# Side-chain replacements in a nanobody against a DNA repair protein

The target is a DNA repair protein from Lactobacillaceae, possibly a single domain of it: MTMISEEQIPTAQVRELMQAYFGTFLPNDAVTSAMQAFEREYPIEDAIEWLHESSENPRWQGLIVALRCGQLLPRPSRLILGQVYGSEQLGAVLARDFANLEQEQLQLLCLDTKNQVIKRQVVFQGTLNSCPAQPREIIKVALTTPTARVVIAHNHPSGDVTPSKKDVEFTKRLQLACELMGLPLLDSFIIGVNDYFSFAEQGVLNCNTDS

The starting nanobody, numbered sequentially like the target: QVQLVESGGALVQPGGSLRLSCAASGFTFSNYYMRWYRQAPGKEREWVAAIGRRGGGATYEDSVKGRFTISRDDARNTVYLQMNSLKPEDTAVYYCAASLLRYNSNGRLVRVKEHWGQGTQVTVSS

Modelled complex:
């Protein structure tokens, strides 16, 4: 029995299932080449990117549609990704996971150098009038694992994802503290009902997407 | 097929106004980071303005700040550039660009999956 890291298990299982798919209508000696031809255009590691694109190679259109159907099927309210690599990807998962929370809750996601989530923890729960989490409490948690960078997320139970002045001030304080500690803040999310605000996406976290 | 089509370019006198439009199709427009660029004759293409999801995070190149306004209408899959107080140095072909944002290995959000329009000519001349 070979130990496979949690990050490798979904990719290997996806390839195995896709090879089984090709085997339903291709001879066994053609399955490997079909899988290789597909992965040249649609690398499994990048599935989040290409599954939501509208342009498709007609050769693979049926398979892409079937994979999209799989994404719509009900699944656990947990982050199930090989890597975090897109603000809309992570924001969608967080929006689902924070659904039905009645109070504001701040969560910390700790990521390794490959942006895999290695720890996820609630670090604060309460109203806006409560004492907010301090950067040192977040950093203390992050240092319990081999964390390379962090993400924070909190919900607005009202559903309005517009950051308050306090949200902006806290996020900037945390960013500075994390940078000093060598734990860059990758992003900060405000979560509403089926929607999110990303500080990085909106240029608040020194994101240079211009030029 | 992915398509970005700019329109609204015209000849206008200095001090005038113009509204450019960029209609998008073939991708999920509401998820895309939208930008305007321009290229004057004999010069390199330069960034003009950018706008994030939901119309937030609008940013502008210094020379157009206060005169140009970028906006988007996700229901119509269209991004706009309202250009006021036009100057002869604003004369250029204006291009619309669209991209997704992805985290790189250094923890920064970068543009990927870029699409470009064909451009629309704006001429500011007396």
């Amino acid at each position: 029995m070979t130990m496979i890291s949690e990050e490798q298990i979904p990719t290997a299982q996806v390839r195995e299932l896709m090879q089984a798919y090709f085997g339903t209508f291709l001879p066994n000696d053609a399955v490997t080449s079909a899988m290789q031809a597909f992965e040249r255009e649609y690398p499994i590691e990048d599935a989040i990117e290409w599954l939501h694109e509208s342009s498709e190679n007609p050769r693979w259109q049926g398979l892409i549609v079937a994979l999209r159907c799989g994404q719509l099927l009900p699944r656990p309210s947990r982050l199930i990704l090989g890597q975090v690599y897109g603000s809309e990807q992570l924001g969608a998962v967080l929006a689902r996971d924070f659904a039905n929370l009645e109070q504001e809750q701040l969560q910390l996601l700790c990521l390794d150098t490959k942006n895999q989530v290695i720890k996820r923890q609630v670090v604060f729960q309460g109203t806006l009038n409560s004492c907010p989490a301090q950067p040192r409490e977040i950093i203390k948690v992050a240092l319990t694992t081999p964390t390379a960078r962090v993400v924070i997320a909190h919900n607005h139970p009202s559903g309005d994802v517009t950051p308050s002045k306090k949200d902006v001030e806290f996020t900037k304080r945390l960013q500075l503290a994390c940078e000093l500690m060598g734990l860059p803040l990758l992003d900060s999310f405000i979560i509403g009902v089926n929607d999110y605000f990303s500080f990085a996406e909106q240029g608040v976290l020194n994101c240079n997407t211009d030029s | 097929q992915v398509q970005l089509v700019e329109s609204g370019g015209a000849l206008v006198q200095p001090g005038g106004s113009l509204r450019l439009s960029c209609a998008a199709s073939g991708f999920t427009f509401s998820n895309y980071y939208m930008r305007w660029y321009r290229q004057a004759p004999g010069k390199e293409r330069e960034w003009v303005a950018a706008i994030g999801r939901r119309g937030g995070g609008a940013t502008y190149e210094d020379s157009v700040k206060g005169r140009f306004t970028i906006s988007r209408d996700d229901a119509r899959n269209t991004v706009y550039l309202q250009m006021n107080s036009l100057k002869p140095e604003d004369t250029a072909v204006y291009y619309c660009a669209a991209s997704l944002l992805r985290y790189n290995s250094n923890g920064r959000l970068v543009r990927v999956k870029e699409h470009w329009g064909q451009g629309t000519q704006v001429t500011v001349s007396s």

All structures and changes in binding described here are computed, not measured.

## CDR1 and the target's C-terminal tail

The first trial gives the binder lysine in place of both Asn31 and Arg111. Asn31, in CDR1, has no lasting contact with the target, while Arg111, in CDR3, hydrogen-bonds to the backbone of target Thr209. The double lysine variant is predicted to bind about as well as the starting design, which remains the template, the best design so far and the basis of the next trial. Lys31 only grazes target Glu88, and Lys111 target Asp210 and Ser211. New hydrogen bonds from binder Tyr33 to target Glu201 and Gln202 may offset the lost one.

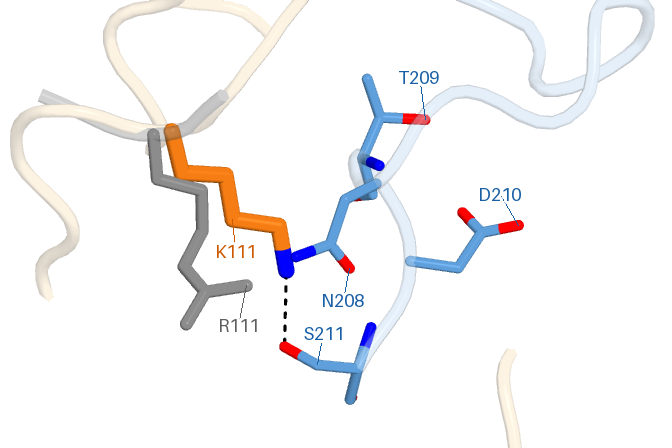
Lysine (orange) in place of binder Arg111 (gray), beside target residues Asn208 to Ser211 (blue). Throughout, dashed lines are the polar contacts of just the one model drawn; the description keeps to bonds found in a majority of the models.

## CDR2 near target Asp195 and Tyr196

The second trial puts asparagine in place of Gly56, a CDR2 residue that brushes target Gln202. With this replacement, affinity is expected to stay put, and the template is unchanged. Asn56 comes within reach of target Val161, Asp195, Tyr196, Phe197 and Gln202, but apparently touches them too lightly to matter.

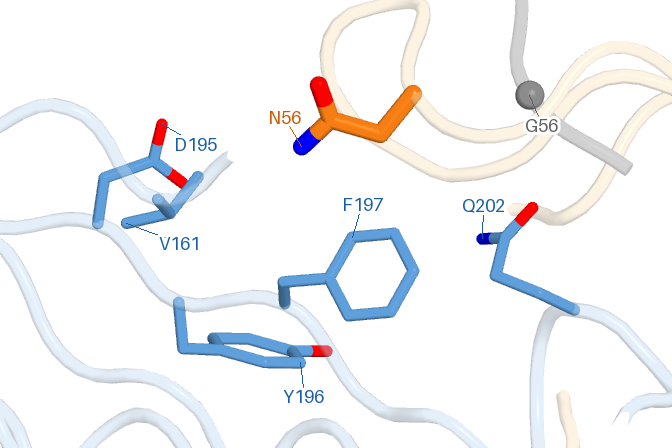
Asparagine in place of binder Gly56, with target Val161, Asp195, Tyr196, Phe197 and Gln202.

Next comes leucine in place of Arg53, in the same loop. The arginine forms salt bridges with target Asp195 and Glu201, packs against and hydrogen-bonds to Tyr196, and bonds to Gln202 through its backbone. Carrying leucine, the binder is predicted to bind better, and it becomes the template. Leu53 exchanges all those contacts for packing against target Glu88, which binder Asn31 now also meets. Exposed salt bridges often barely repay the cost of shedding water, and a shorter side chain may fit here more easily.

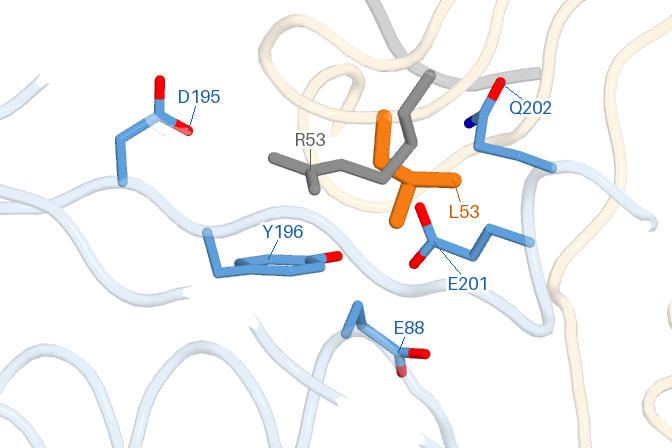
Leucine in place of binder Arg53, with target Glu88, Asp195, Tyr196, Glu201 and Gln202.

## The aromatic and aliphatic contacts of CDR3 and CDR1

The fourth trial sets proline in place of Tyr103. This CDR3 tyrosine lies against target Val84 to Ser87, Leu186 and Asp187, hydrogen-bonds to Asp187, and pairs its backbone with that of Tyr85. Upon this replacement, the complex is predicted to form far less readily, so the tyrosine stays. The variant cannot be placed reliably on the target, leaving its contacts unknown. Proline lacks both the aromatic ring and a backbone amide hydrogen, and either loss could contribute.

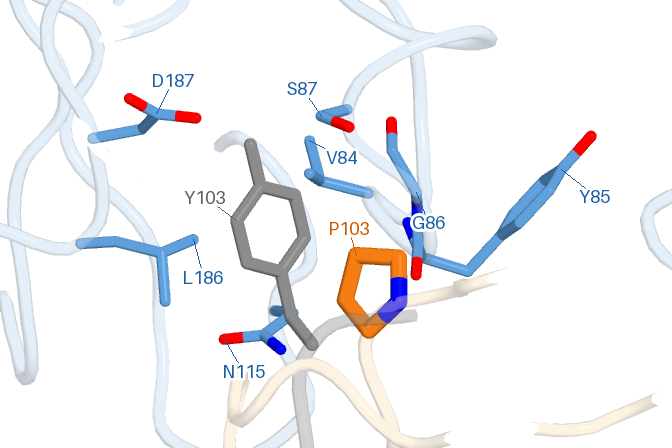
Proline in place of binder Tyr103, overlaid on the template's pose, with target Val84 to Ser87, Leu186 and Asp187.

In the fifth trial, asparagine stands in place of Tyr33, a CDR1 residue that rests on target Thr209 and hydrogen-bonds to Asp210. Given this replacement, the variant is expected to equal the template in binding, and it is not carried forward. Asn33 finds no regular partner, and binder Leu101 loses its packing against target Glu201. The tyrosine's hold on the target's tail therefore seems to add little.

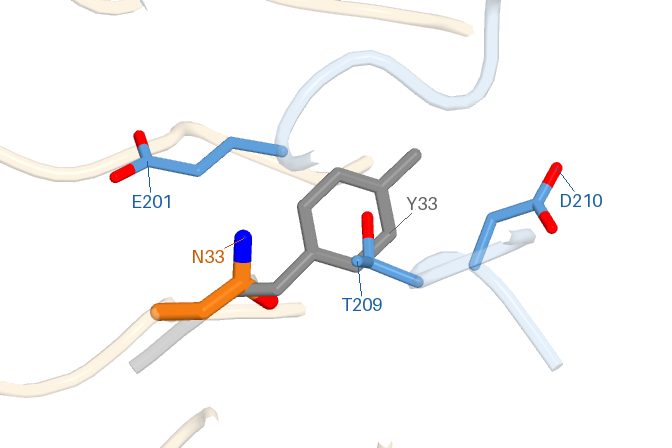
Asparagine in place of binder Tyr33, with target Glu201, Thr209 and Asp210.

The sixth trial combines glycine in place of Thr59, in CDR2, with histidine in place of Leu109, in CDR3. Thr59 only skims target Asp210, whereas Leu109 nestles among target Ser87, Ala200, Glu201 and Cys207. This variant is predicted to bind worse and is set aside. The binder shifts, with Gly59 grazing target Gln202 and His109 packing against target Leu186 and Ala200 while bonding to the Leu186 backbone. A polar ring may suit this partly nonpolar patch less than leucine does, but the glycine could also be responsible.

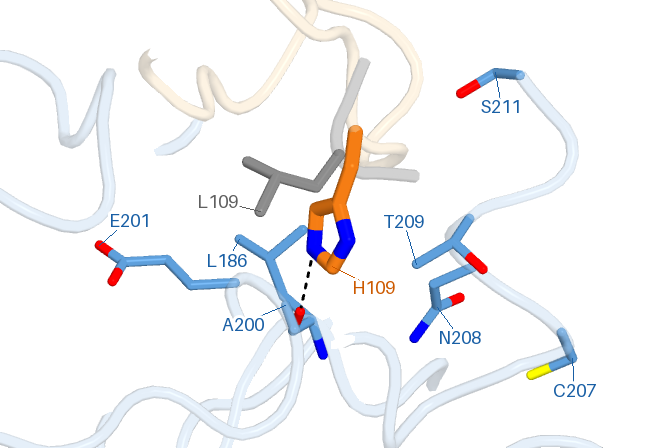
Histidine in place of binder Leu109, with target residues including Leu186, Ala200, Glu201 and Cys207.

The seventh trial has serine in place of Tyr33 and tyrosine in place of Arg102. Tyr33 touches target Thr209 and Asp210, and Arg102, in CDR3, lies against target Tyr85 and forms a salt bridge with Glu88. With both replacements, affinity is expected to decrease, so the template stands. In a shifted pose, Ser33 has no stable contact, and Tyr102 packs against target Tyr85 and Gly86 without the salt bridge. Since asparagine is tolerated at position 33, the lost charge pair is the likelier cause, though it is not isolated here.

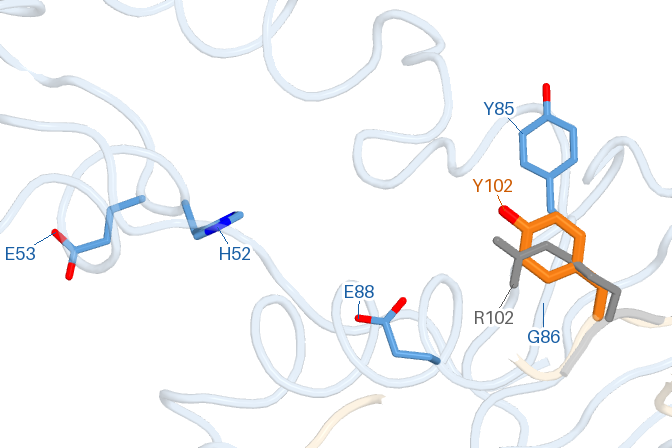
Tyrosine in place of binder Arg102, with target His52, Glu53, Tyr85, Gly86 and Glu88.

## CDR2 between target Glu88 and Phe197

The eighth trial puts histidine in place of Tyr32 and glycine in place of Leu53. Tyr32, in CDR1, makes no consistent contact, and Leu53 leans on target Glu88. Carrying the pair, the binder is predicted to bind far better, and both replacements enter the template.

His32 has no steady partner either, but the binder settles into a new pose. The backbones of Gly53 and Gly55 hydrogen-bond to target Tyr196, which lies in a strand, and binder Arg54 packs against the target's helical Glu88 and Ala92. Removing the side chain at position 53 probably lets the loop approach the strand closely enough for main-chain bonding. A contribution from His32 cannot be excluded.

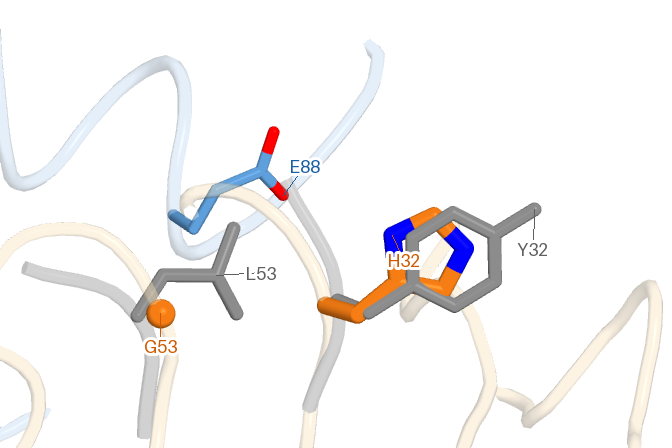
Glycine in place of binder Leu53 and histidine in place of Tyr32, with target Glu88 and the earlier binder overlaid on the new pose.

The ninth trial tests alanine in place of Gly57, whose backbone in this template pairs with that of target Tyr196. Upon this replacement, the complex is predicted to form more readily, and the variant becomes the template. Ala57 keeps the backbone bond and adds packing against target Phe197, while the pose adjusts and binder Thr59 gains a hydrogen bond to target Gln202. The methyl group seems to supply nonpolar contact without pushing the loop off the strand.

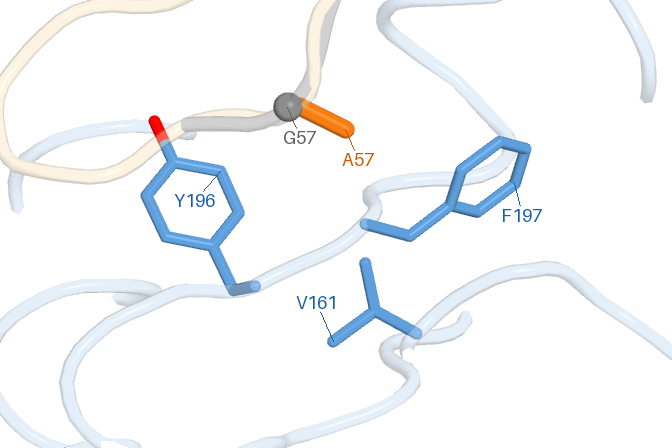
Alanine in place of binder Gly57, with target Val161, Tyr196 and Phe197 and the earlier binder overlaid on the new pose.

## Polar groups facing target Asp187, Glu88 and Ser211

In the tenth trial, phenylalanine stands in place of Tyr103, which packs against target Val84 to Ser87, Leu186 and Asp187 and hydrogen-bonds to the last. Given this replacement, the variant is expected to fall short of the template in binding, and it is dropped. Phe103 preserves the packing and the backbone bond to target Tyr85, losing only the bond to Asp187. The two side chains differ by just a hydroxyl, so its pairing with the carboxylate very likely accounts for the difference.

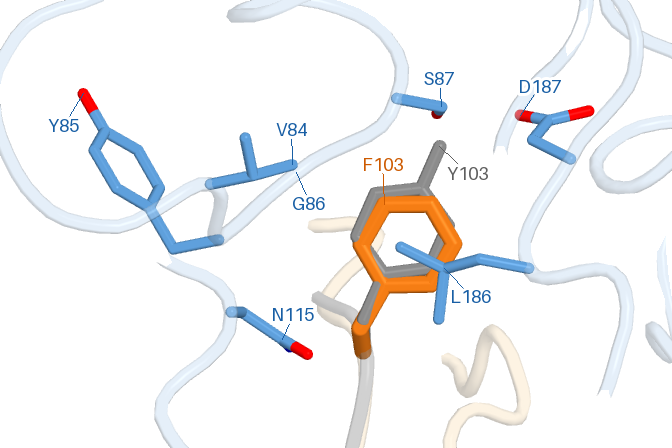
Phenylalanine in place of binder Tyr103, with target Val84 to Ser87, Leu186 and Asp187.

The eleventh trial puts asparagine in place of Arg35, a CDR1 residue in only glancing contact with target Ser211. The asparagine variant is predicted to bind far worse, so arginine is retained. Asn35 has no lasting contact, and binder Arg54 no longer packs against target Glu88. These small changes do not explain so large an effect.

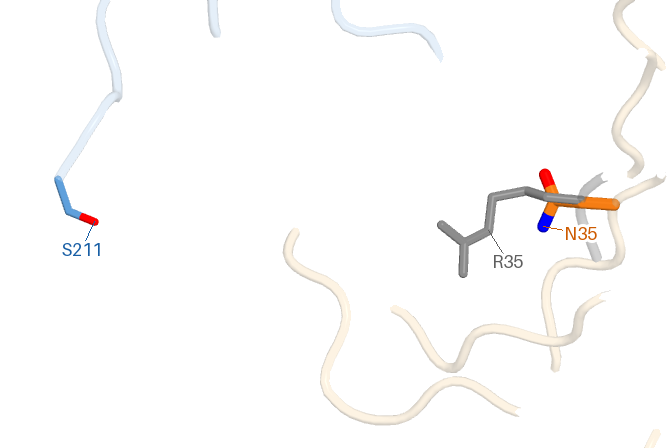
Asparagine in place of binder Arg35, with target Ser211.

The twelfth trial joins lysine in place of Ser30 with isoleucine in place of Arg102. Ser30, in CDR1, has no regular partner, while Arg102 lies on target Tyr85 and pairs with Glu88. With these replacements, affinity is expected to decrease sharply, and neither is kept. Lys30 makes no steady contact, and Ile102 retains the packing but not the salt bridge. The binder shifts, and its Arg54 pairs with target Glu88 instead, apparently without making up the loss. Both variants lacking Arg102 thus fare poorly, which suggests that its charge matters, although each carries a second replacement.

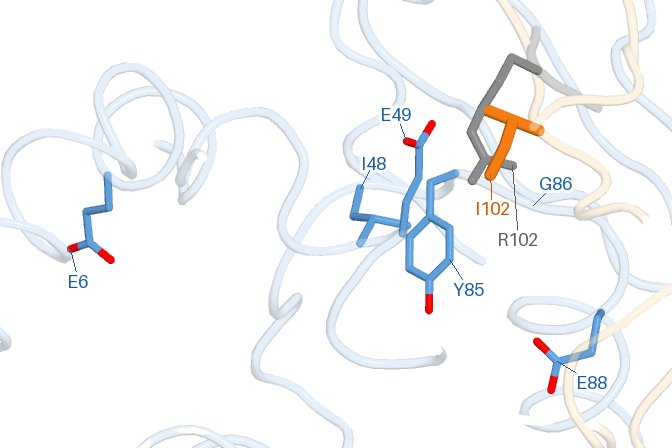
Isoleucine in place of binder Arg102, with target residues including Tyr85, Gly86 and Glu88.

The thirteenth trial sets lysine in place of Arg35, the residue that brushes target Ser211. Carrying lysine, the binder is predicted to bind like the template, which stays as it is. Lys35 has no stable contact, but in a shifted pose binder Tyr33 meets target Glu201 and Gln202, and binder Arg102 reaches target Gly86. Because lysine serves where asparagine does not, position 35 may need length or positive charge, perhaps to complement the acidic target surface or to support the binder's loops.

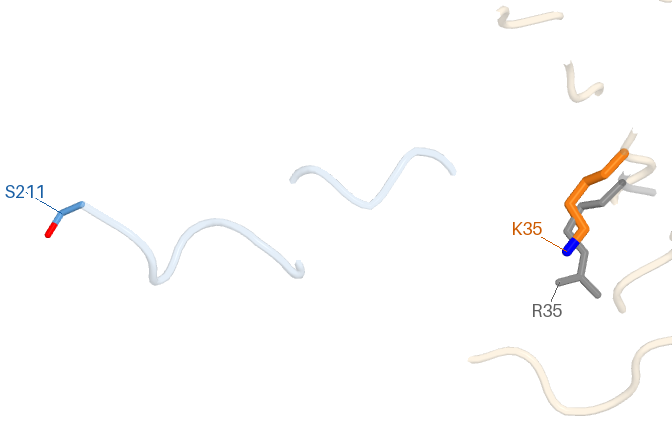
Lysine in place of binder Arg35, with target Ser211.

## CDR2 and CDR3 around target Tyr85 to Glu88

The fourteenth trial has serine in place of Asn31 and asparagine in place of Gly53. Asn31 rests against target Glu88, and the Gly53 backbone bonds to target Tyr196. Upon these replacements, the complex is predicted to form far less readily, and the template is retained. Ser31 loses its contact, while Asn53 hydrogen-bonds to both target residues. However, binder Arg54 comes away from target Glu88 and Ala92, and binder Ala57 loses its backbone bond to the strand. The new side chain probably disturbs its neighbors, though Ser31 may share the blame.

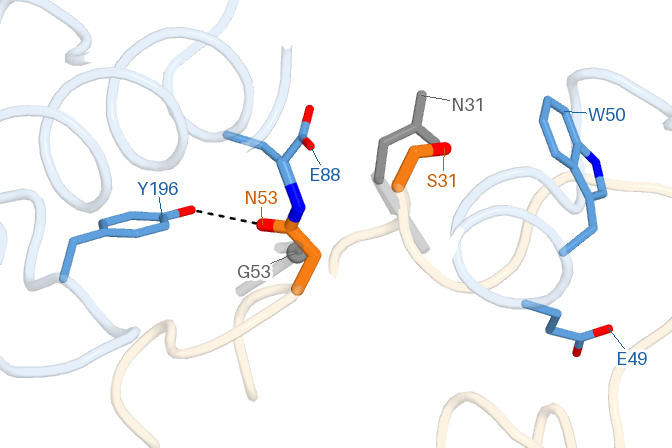
Asparagine in place of binder Gly53 and serine in place of Asn31, with target Glu49, Trp50, Glu88 and Tyr196.

The fifteenth trial makes a single replacement, glutamate in place of Gly53, at the same backbone contact with target Tyr196. Given glutamate, the variant is expected to fall far short of the template in binding, and it is discarded. Glu53 presses against target Glu88 and brings its negative charge close to that of target Glu201. The pose moves, breaking the hydrogen bonds from binder Ala57 and Thr59 to target Tyr196 and Gln202. Charge repulsion probably compounds the cost of fitting a side chain here.

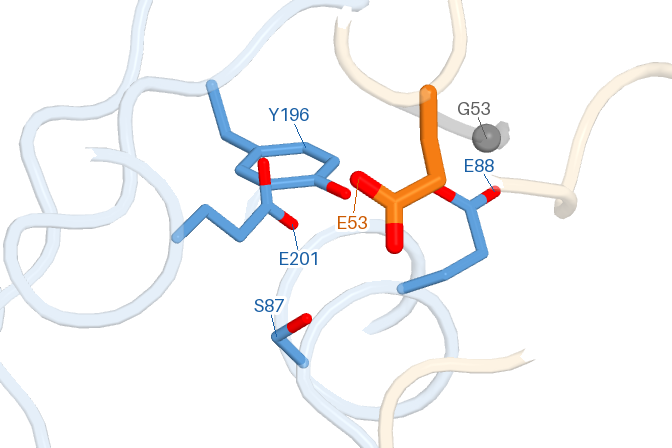
Glutamate in place of binder Gly53, with target Ser87, Glu88, Tyr196 and Glu201.

The sixteenth trial puts proline in place of Tyr103 on the present template, where the tyrosine still spans target Val84 to Ser87, Leu186 and Asp187. The proline variant is predicted to bind far worse and is not adopted. Pro103 touches only target Asn115, and as the binder shifts, its Leu109 leaves target Ser87 and Glu201. New hydrogen bonds from binder Leu101 and Arg102 to the target backbone appear to be a poor substitute for the tyrosine's contacts.

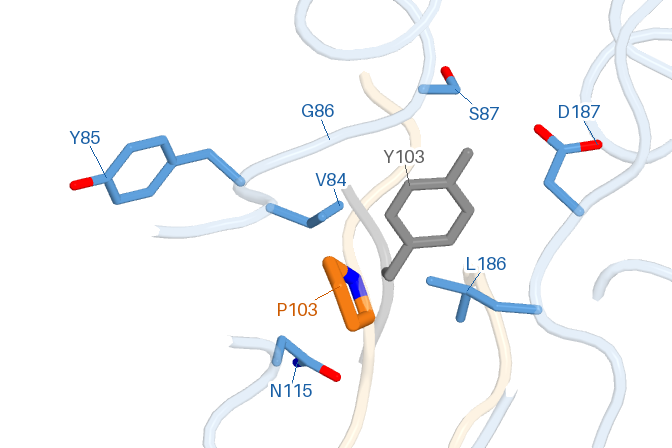
Proline in place of binder Tyr103, with target Val84 to Ser87, Asn115, Leu186 and Asp187.

The seventeenth trial combines arginine in place of Gly53 with glutamate in place of Leu100. Gly53 bonds to target Tyr196, while Leu100, in CDR3, has no consistent contact. With this pair, affinity is expected to decrease steeply, and the template holds. Glu100 finds no steady partner, and Arg53 packs against target Glu88 and Tyr196, hydrogen-bonding to the latter. In the altered pose, binder Arg54 loses its packing and Gly55 its backbone bond. Crowding at position 53 would fit the other trials there, although Glu100 may carry its own cost.

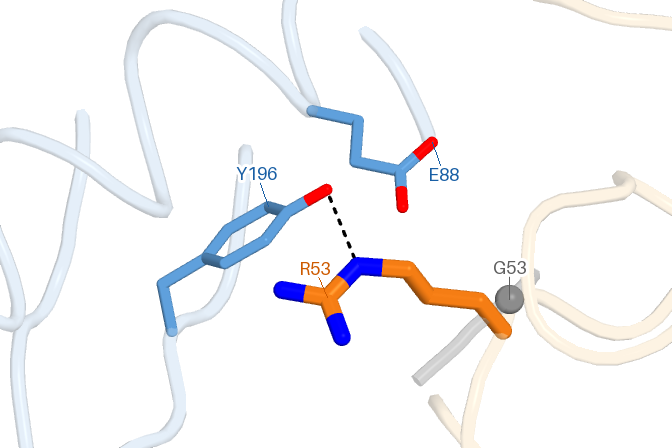
Arginine in place of binder Gly53, with target Glu88 and Tyr196 and the template overlaid on the new pose.

## The interface as a whole

The best design is the template from the ninth trial, which differs from the start by His32, Gly53 and Ala57. It is predicted to bind far better than the starting nanobody, and its interface is modelled with confidence.

Its sequence is: QVQLVESGGALVQPGGSLRLSCAASGFTFSNHYMRWYRQAPGKEREWVAAIGGRGGAATYEDSVKGRFTISRDDARNTVYLQMNSLKPEDTAVYYCAASLLRYNSNGRLVRVKEHWGQGTQVTVSS

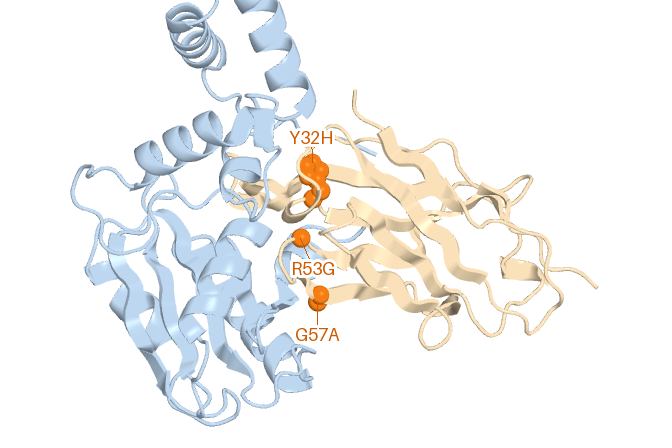
The whole final complex, with the target pale blue, the binder pale orange and the side chains that differ from the start as orange spheres.

In CDR3, the predictions favor tyrosine at position 103, with its ring against target Val84 to Ser87 and its hydroxyl paired with Asp187. Less certainly, since the evidence comes from paired replacements, they favor arginine at 102 to meet target Glu88 and leucine at 109 to cover target Ala200. In CDR1, they favor a long, positive side chain at 35, while position 33 tolerates asparagine.

In CDR2, the predictions favor small residues that let the backbone lie along the target strand at Tyr196: glycine at 53, and alanine at 57 to touch target Phe197. They argue against proline or loss of the hydroxyl at 103, and against bulky or acidic side chains at 53, where even new hydrogen bonds seem not to repay the disturbance to the rest of the loop.